The target is a DUF3509 domain-containing protein from Azotobacter.

Target sequence: MESTRELLVEALAPYKIDIGGVRPDGSRLLTLQNGAGEILIERPLSPVQLMDKWLLIDVVDGIHRDLRILEGRLTPKVIAALERGQCARQNDVF

Starting minibinder: SRIRRELQELIEYIRDTLDEIKKKYPEELKEPELHQMFQNFLKYVDSVEEKLEKGELTEEQIADQIAILDAMFHDQLVRMKTAIIIELRERANQ

Folding the sequences together gives this model.
Amino acid sequence: MESTRELLVEALAPYKIDIGGVRPDGSRLLTLQNGAGEILIERPLSPVQLMDKWLLIDVVDGIHRDLRILEGRLTPKVIAALERGQCARQNDVF
Amino acid sequence: SRIRRELQELIEYIRDTLDEIKKKYPEELKEPELHQMFQNFLKYVDSVEEKLEKGELTEEQIADQIAILDAMFHDQLVRMKTAIIIELRERANQ
Repeated sequence: MESTRELLVEALAPYKIDIGGVRPDGSRLLTLQNGAGEILIERPLSPVQLMDKWLLIDVVDGIHRDLRILEGRLTPKVIAALERGQCARQNDVF
Repeated sequence: SRIRRELQELIEYIRDTLDEIKKKYPEELKEPELHQMFQNFLKYVDSVEEKLEKGELTEEQIADQIAILDAMFHDQLVRMKTAIIIELRERANQ
């Protein structure tokens, strides 16, 4: 857990993160704050998301995308294109 | 047109940046999933460039592609950075 926390701190810098204790279902709550202390993201993370390299990469990627959505930098058309690329066969361009 | 040139410059910037990352982290990018992620994104970039060269994009579609490519590039950079951080931390612990 300490190495995973250190990774998340580096990958999500400069935001401040907190990883809560183990919940009854085995999950932990990731809380992300800006410099003003405002909570921007609250996300339950499963044990496998915290242990599996590629699921953790997906978590970090999703958080960065959500932050861009909160900033108003992504339009619905762009969000839809990103979701197609994430869930779709890579040869389905447009 | 100005917006056509803007898309061409974005494509060139994306290719140059990905080339620099590949040169800086050659061992880390031998990971099969990272390599495939690289190739899938470049394949999308190639398809956009081909349509641009063939005159198959309207000015509205060019503007859409600038926004979509910028967002996809950001996502790719986040995923690559996170994967590289994980790889470097794993080596340091061995």

All structures and binding effects described here are computed, not measured.

What happens when the starting design, our first reference, receives T82A and I85V? In the binder's fourth helix, Thr82 rests against target Ile57 and Val60, and Ile85 against target Glu10 and Ala11.

Prediction: Binding is computed to be much weaker, and the mutant has no reliable placement on the target. Both replacements shorten side chains, which probably removes needed packing.

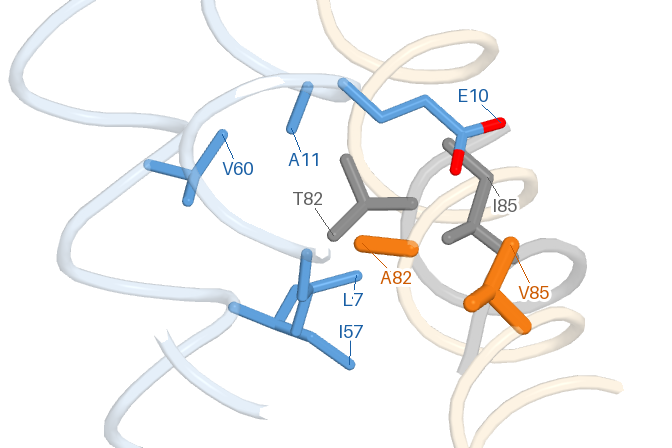
T82A and I85V near target Leu7, Glu10, Ala11, Ile57 and Val60, with old side chains gray, new ones orange and target residues blue. Only one of the repeated predictions is pictured each time, with dashes for its possible hydrogen bonds; a bond that most other predictions lack is treated as absent in the text.

How about D75Q, on the same helix? Binder Asp75 forms a salt bridge with target Arg65 and lies near the like-charged target Asp61.

Prediction: This replacement is expected to enhance affinity, and it joins the reference. Gln75 gives up the salt bridge but packs against Asp61 and hydrogen-bonds to it. Turning a repulsion into a hydrogen bond seems to outweigh the lost charge pair.

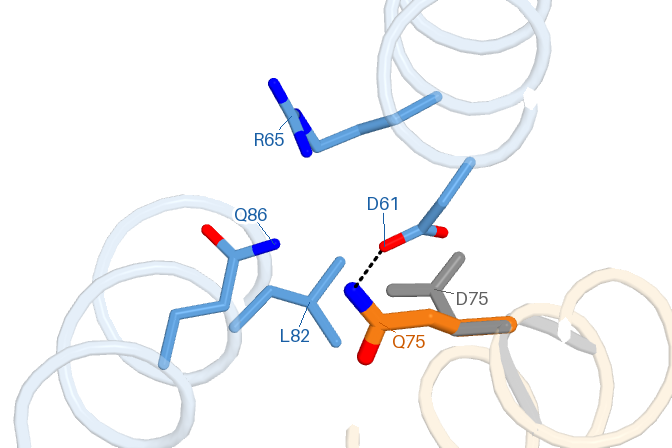
D75Q with target Asp61, Arg65, Leu82 and Gln86.

What does L88E do? Binder Leu88, also in the fourth helix, has no lasting contact with the target.

Prediction: Predicted affinity is essentially unchanged, so the reference keeps Leu88. Glu88 finds no partner either, which may be why a charge is tolerated. Binder Met37 and Ile68 lose contacts with target Trp54 and Val78, respectively, at no evident cost.

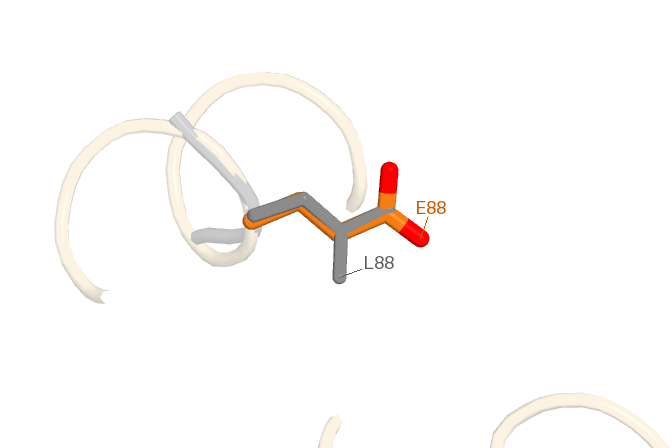
L88E, with no target residue near enough to show.

And R89I? Binder Arg89 lies against Glu6 and Leu7 near the target's N-terminus, making salt bridges to target Glu6 and Glu10.

Prediction: Predicted affinity rises, making this mutant the reference. The binder shifts, and Ile89 settles against target Ser3, Glu6 and Leu7. Exposed salt bridges often contribute little because water competes for the charges, so compact nonpolar packing may be worth more here.

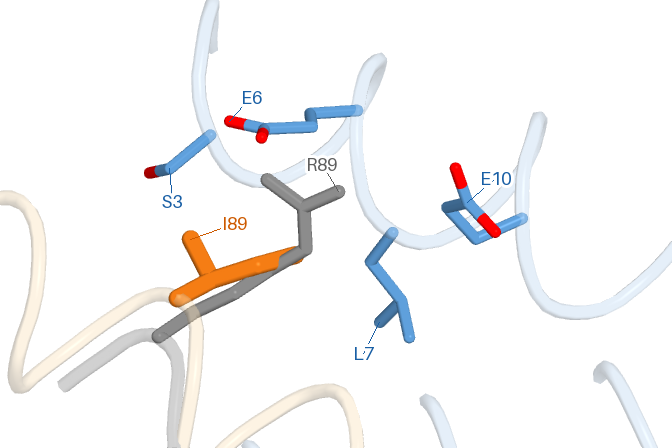
R89I beside target Ser3, Glu6, Leu7 and Glu10.

What follows from combining A71L and R79K in the fourth helix? Binder Ala71 touches target Leu82, while binder Arg79 lies along target Ile57 and Asp61 and pairs its charge with Asp58 and Asp61.

Prediction: The pair is computed to be highly unfavorable and is dropped. No dependable complex emerges. Lysine may fail to span two aspartates as arginine does, or leucine may crowd its site.

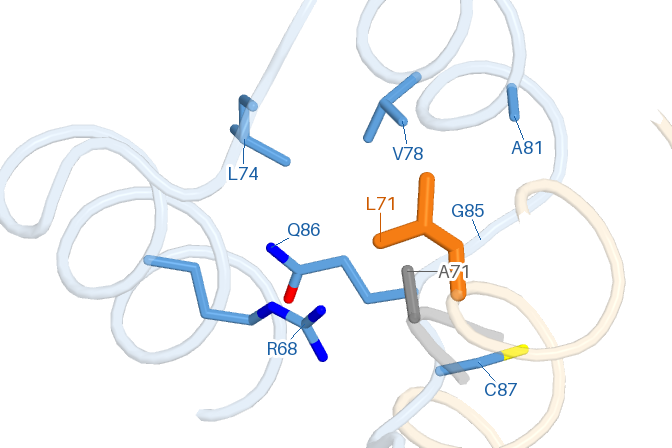
A71L among target residues including Arg68, Leu74, Val78 and Ala81.

How does a mutant with D70M and R79G fare? Binder Asp70 makes a salt bridge to target Arg68, and binder Arg79 engages target Ile57, Asp58 and Asp61.

Prediction: Predicted binding is far weaker, again without a trustworthy pose, and the reference stands. Losing salt bridges at both positions is a plausible cause, though the share of each is unknown.

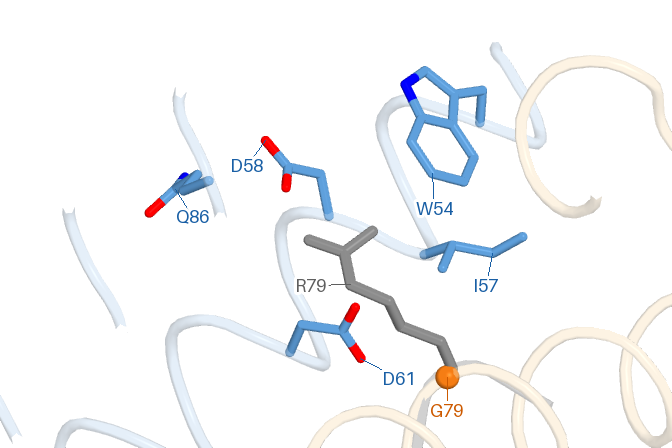
R79G with target Trp54, Ile57, Asp58 and Asp61.

What about I85V alone? In the current reference, binder Ile85 contacts target Leu7, Glu10 and Ala11.

Prediction: Predicted affinity falls sharply, so Ile85 stays. Val85 still reaches Leu7 and Glu10 but misses Ala11, and salt bridges disappear between binder Glu31 and target Lys53, and between binder Arg79 and target Asp58. One extra carbon apparently helps seat the helix, and its loss could explain much of the first mutant's result.

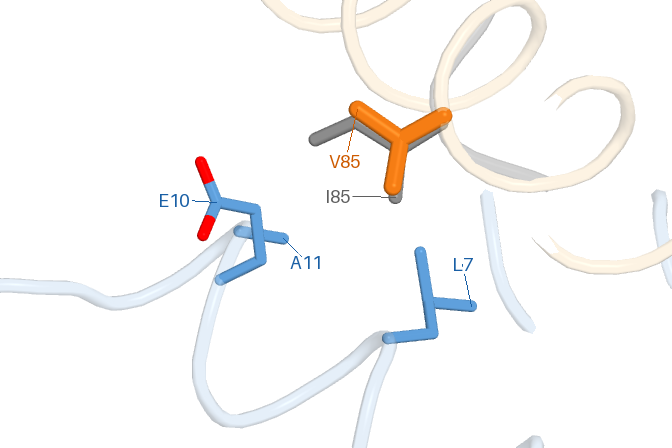
I85V facing target Leu7, Glu10 and Ala11.

What is the effect of I89N? Binder Ile89 sits against target Ser3, Glu6 and Leu7.

Prediction: The replacement is expected to reduce affinity and is not kept. Asn89 retains only the Leu7 contact, suggesting that a short polar side chain covers this patch less well.

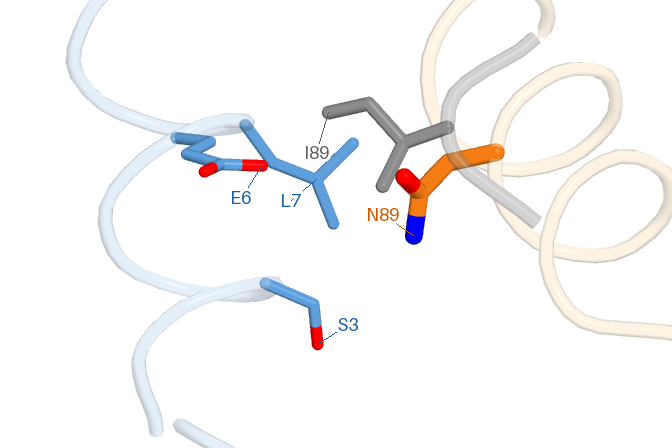
I89N next to target Ser3, Glu6 and Leu7.

What if two neighbors change together, as V78F and R79N? Binder Val78 nestles against target Val60 and His64, while Arg79 meets target Ile57, Asp58 and Asp61.

Prediction: Predicted affinity is much lower, and the reference is unchanged. The mutant cannot be placed with confidence. Phenylalanine may be too bulky, and asparagine lacks arginine's reach and charge, so either could be responsible.

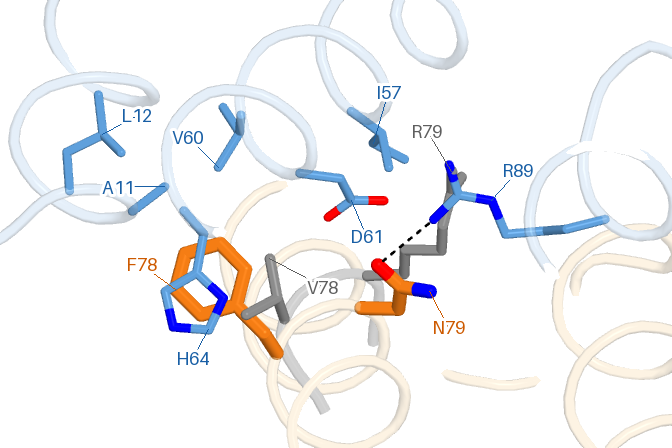
V78F and R79N with target residues including Ile57, Val60, Asp61 and His64.

Where do P32F and I68E lead? Pro32, in the binder's second helix, has no persistent target partner, and Ile68, in the fourth, leans on target Val78 and Ala81.

Prediction: Predicted binding is much stronger, and both replacements enter the reference. The binder repositions, with Phe32 against target Trp54 and Glu68 making no stable contact. Binder His35 now touches Trp54 while Glu33 leaves it, and binder Tyr13 and Asp70 hydrogen-bond to the target backbone at Arg89 and Ala88, respectively. Aromatic packing on tryptophan is an appealing explanation, but releasing the Ile68 contacts may also permit the new arrangement.

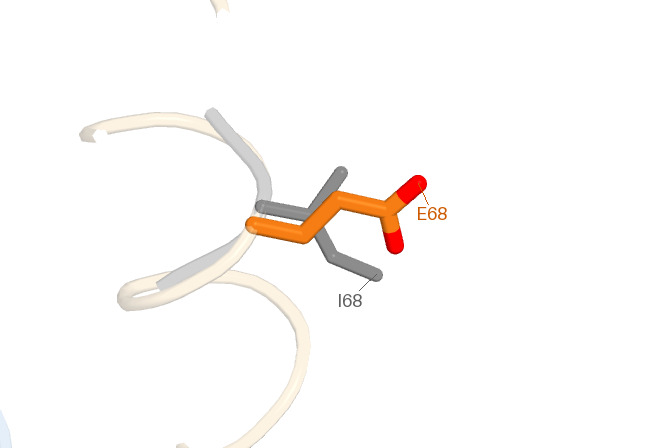
I68E, with the old binder overlaid on the new pose and no target residue close enough to draw.

What comes of T82V? Binder Thr82 contacts target Ile57 and Val60, and valine exchanges its hydroxyl for a methyl group.

Prediction: The exchange is computed to be strongly unfavorable, so Thr82 remains. Val82 touches the same two residues, so local contacts do not explain the result. Elsewhere, binder Tyr13, Asp70 and Lys81 lose hydrogen bonds to the backbone of the target's C-terminal loop, hinting at a disturbance that spreads.

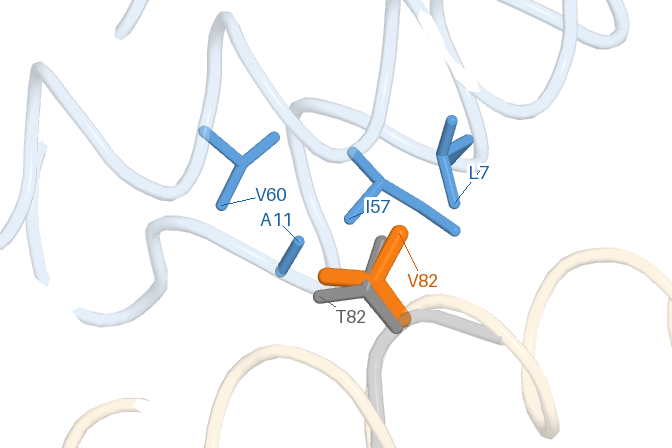
T82V near target Leu7, Ala11, Ile57 and Val60, with the old binder superimposed.

How do E9A and F73M play out? Glu9, in the binder's first helix, just grazes target Arg89, and Phe73, in the fourth, brushes target Ala88.

Prediction: Predicted affinity is lower, and neither is retained. Ala9 has no regular partner, while Met73 still brushes Ala88. Binder Phe32 and His35 leave target Trp54, and the bridge from binder Glu31 to target Lys53 breaks. New contacts of binder Glu33 with Trp54 and binder Tyr25 with target Phe94 apparently do not compensate. The replacements may alter how the binder's own helices pack.

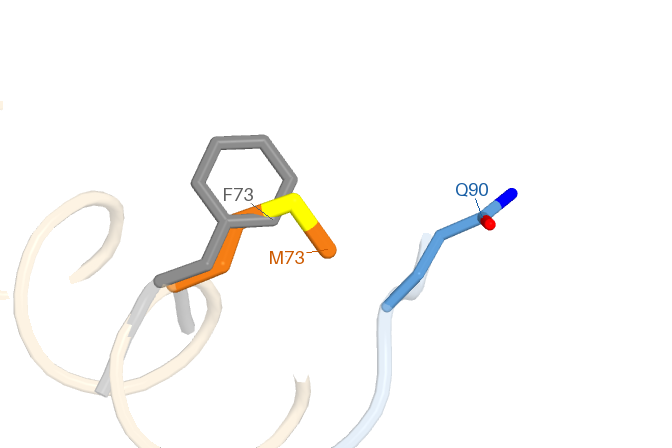
F73M and target Gln90, with the old binder laid over the new pose.

What should we expect from E31V with A71D? Binder Glu31, in the second helix, pairs with target Lys53, and binder Ala71 now only skims target Arg68.

Prediction: Predicted binding is about the same, and the reference holds. Val31 lightly touches target Trp54, Asp71 forms a salt bridge with Arg68, and binder Glu90 picks up Lys53. Binder Asp70 loses its bond to target Ala88, and binder His74 lets go of target Asp92 and Val93, so gains and losses plausibly cancel.

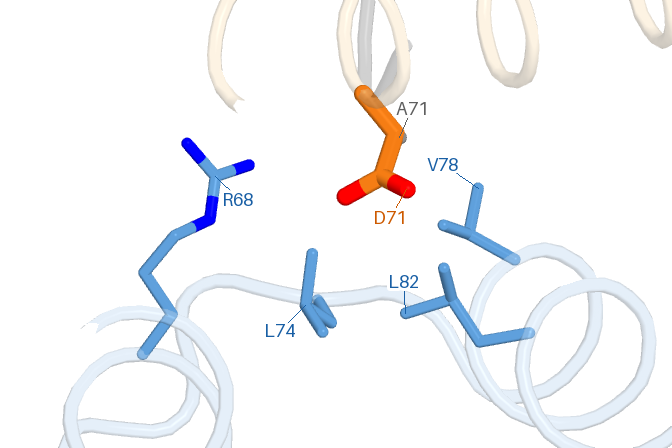
An overlay of A71D with target Arg68, Leu74, Val78 and Leu82.

And H74W together with I89Q? Binder His74, in the fourth helix, lies against target Arg68 and Val93 and hydrogen-bonds to Asp92, while binder Ile89 covers target Ser3, Glu6 and Leu7.

Prediction: Predicted affinity falls, and the mutant is set aside. Trp74 contacts target His64 and Arg68 but not the loop, and Gln89 misses Glu6. Hydrogen bonds from binder Asp70, Lys81 and Asn93 also vanish. A looser hold on the loop and a polar residue at 89 could both contribute.

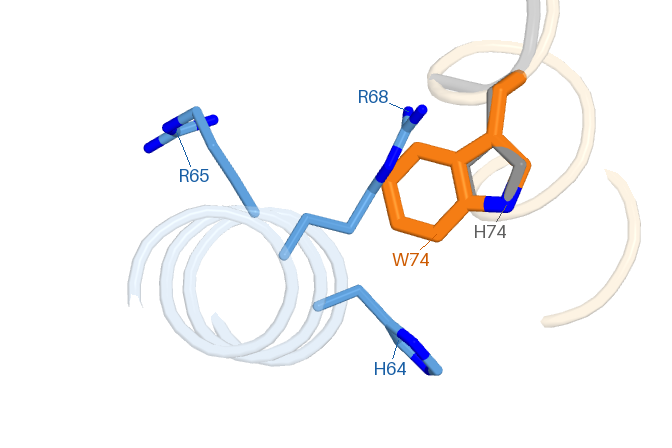
An overlay of H74W beside target His64, Arg65 and Arg68.

What do M37N and A71N bring? Met37, in the binder's third helix, has only glancing contact with target Trp54, Ile57 and Asp58, as Ala71 does with target Arg68.

Prediction: The pair is computed to be favorable and is carried forward. Asn37 has no sustained target contact, while Asn71 hydrogen-bonds to Arg68. Binder Asp70 leaves target Ala88, and binder Gln75 stops packing against target Asp61. The new bond may help, but Asp71 also engages Arg68 in a mutant with no net gain, so M37N may matter too.

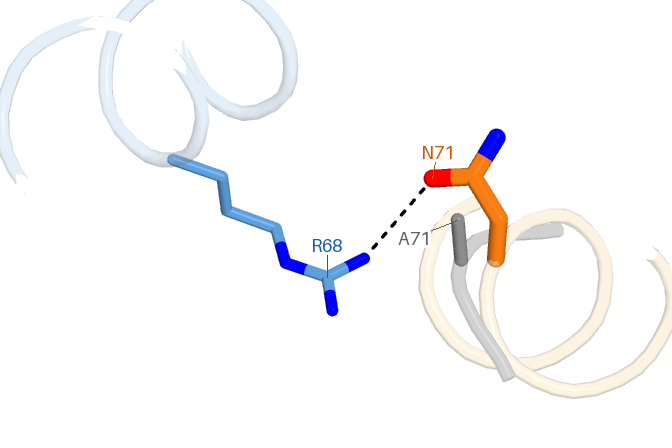
A71N alongside target Arg68.

How does the design respond to R79D and I89Y? Binder Arg79 still touches target Ile57 and bridges Asp58 and Asp61, and binder Ile89 rests on target Ser3, Glu6 and Leu7.

Prediction: These replacements are expected to reduce affinity greatly and are discarded. Asp79 keeps the packing but loses the bridges and puts negative charge beside Asp61. Tyr89 touches Glu6 and Leu7 and hydrogen-bonds to target Glu10. The binder moves, and its Tyr13, Ile21 and His74 lose packing against the target's loop. Charge reversal is the likelier cause, although it is not tested alone.

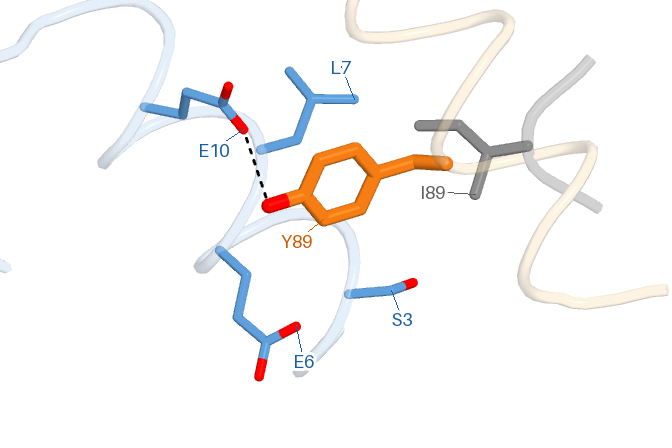
I89Y with target Ser3, Glu6, Leu7 and Glu10.

The best design overall carries P32F, M37N, I68E, A71N, D75Q and R89I. Its interface is confidently modelled, and its predicted binding is much stronger than that of the starting design.

Final sequence: SRIRRELQELIEYIRDTLDEIKKKYPEELKEFELHQNFQNFLKYVDSVEEKLEKGELTEEQIADQIAELDNMFHQQLVRMKTAIIIELIERANQ

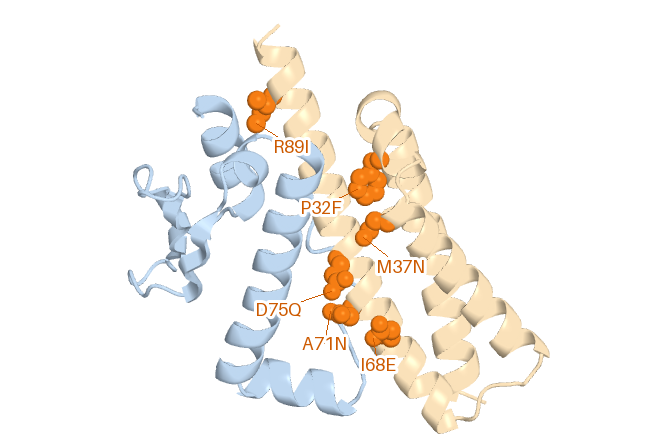
The whole final complex, with the target pale blue, the binder pale orange and side chains that differ from the start as orange spheres.

What, then, does this target want? The predictions favor a closely fitted fourth helix, with binder Val78, Thr82, Ile85 and Ile86 covering the surface around target Leu7, Ala11, Ile57 and Val60. Even valine is very costly at 82 or 85. At binder position 89, isoleucine is preferred to arginine or asparagine. Opposite target Asp58 and Asp61, the predictions favor neutral Gln75 over aspartate and support keeping Arg79: every mutant lacking it fares far worse, though each carries a second replacement.

Around this core, the favored design sets Phe32 against target Trp54 and Asn71 against target Arg68, although neither benefit is isolated from its companion replacement. It also holds the target's C-terminal loop through hydrogen bonds from Tyr13, His74 and Lys81 and nonpolar packing from Ile21, Leu77 and Ile84. The predictions argue against trimming the core side chains, placing negative charge beside target Asp61, or loosening the contacts with Trp54 and the loop.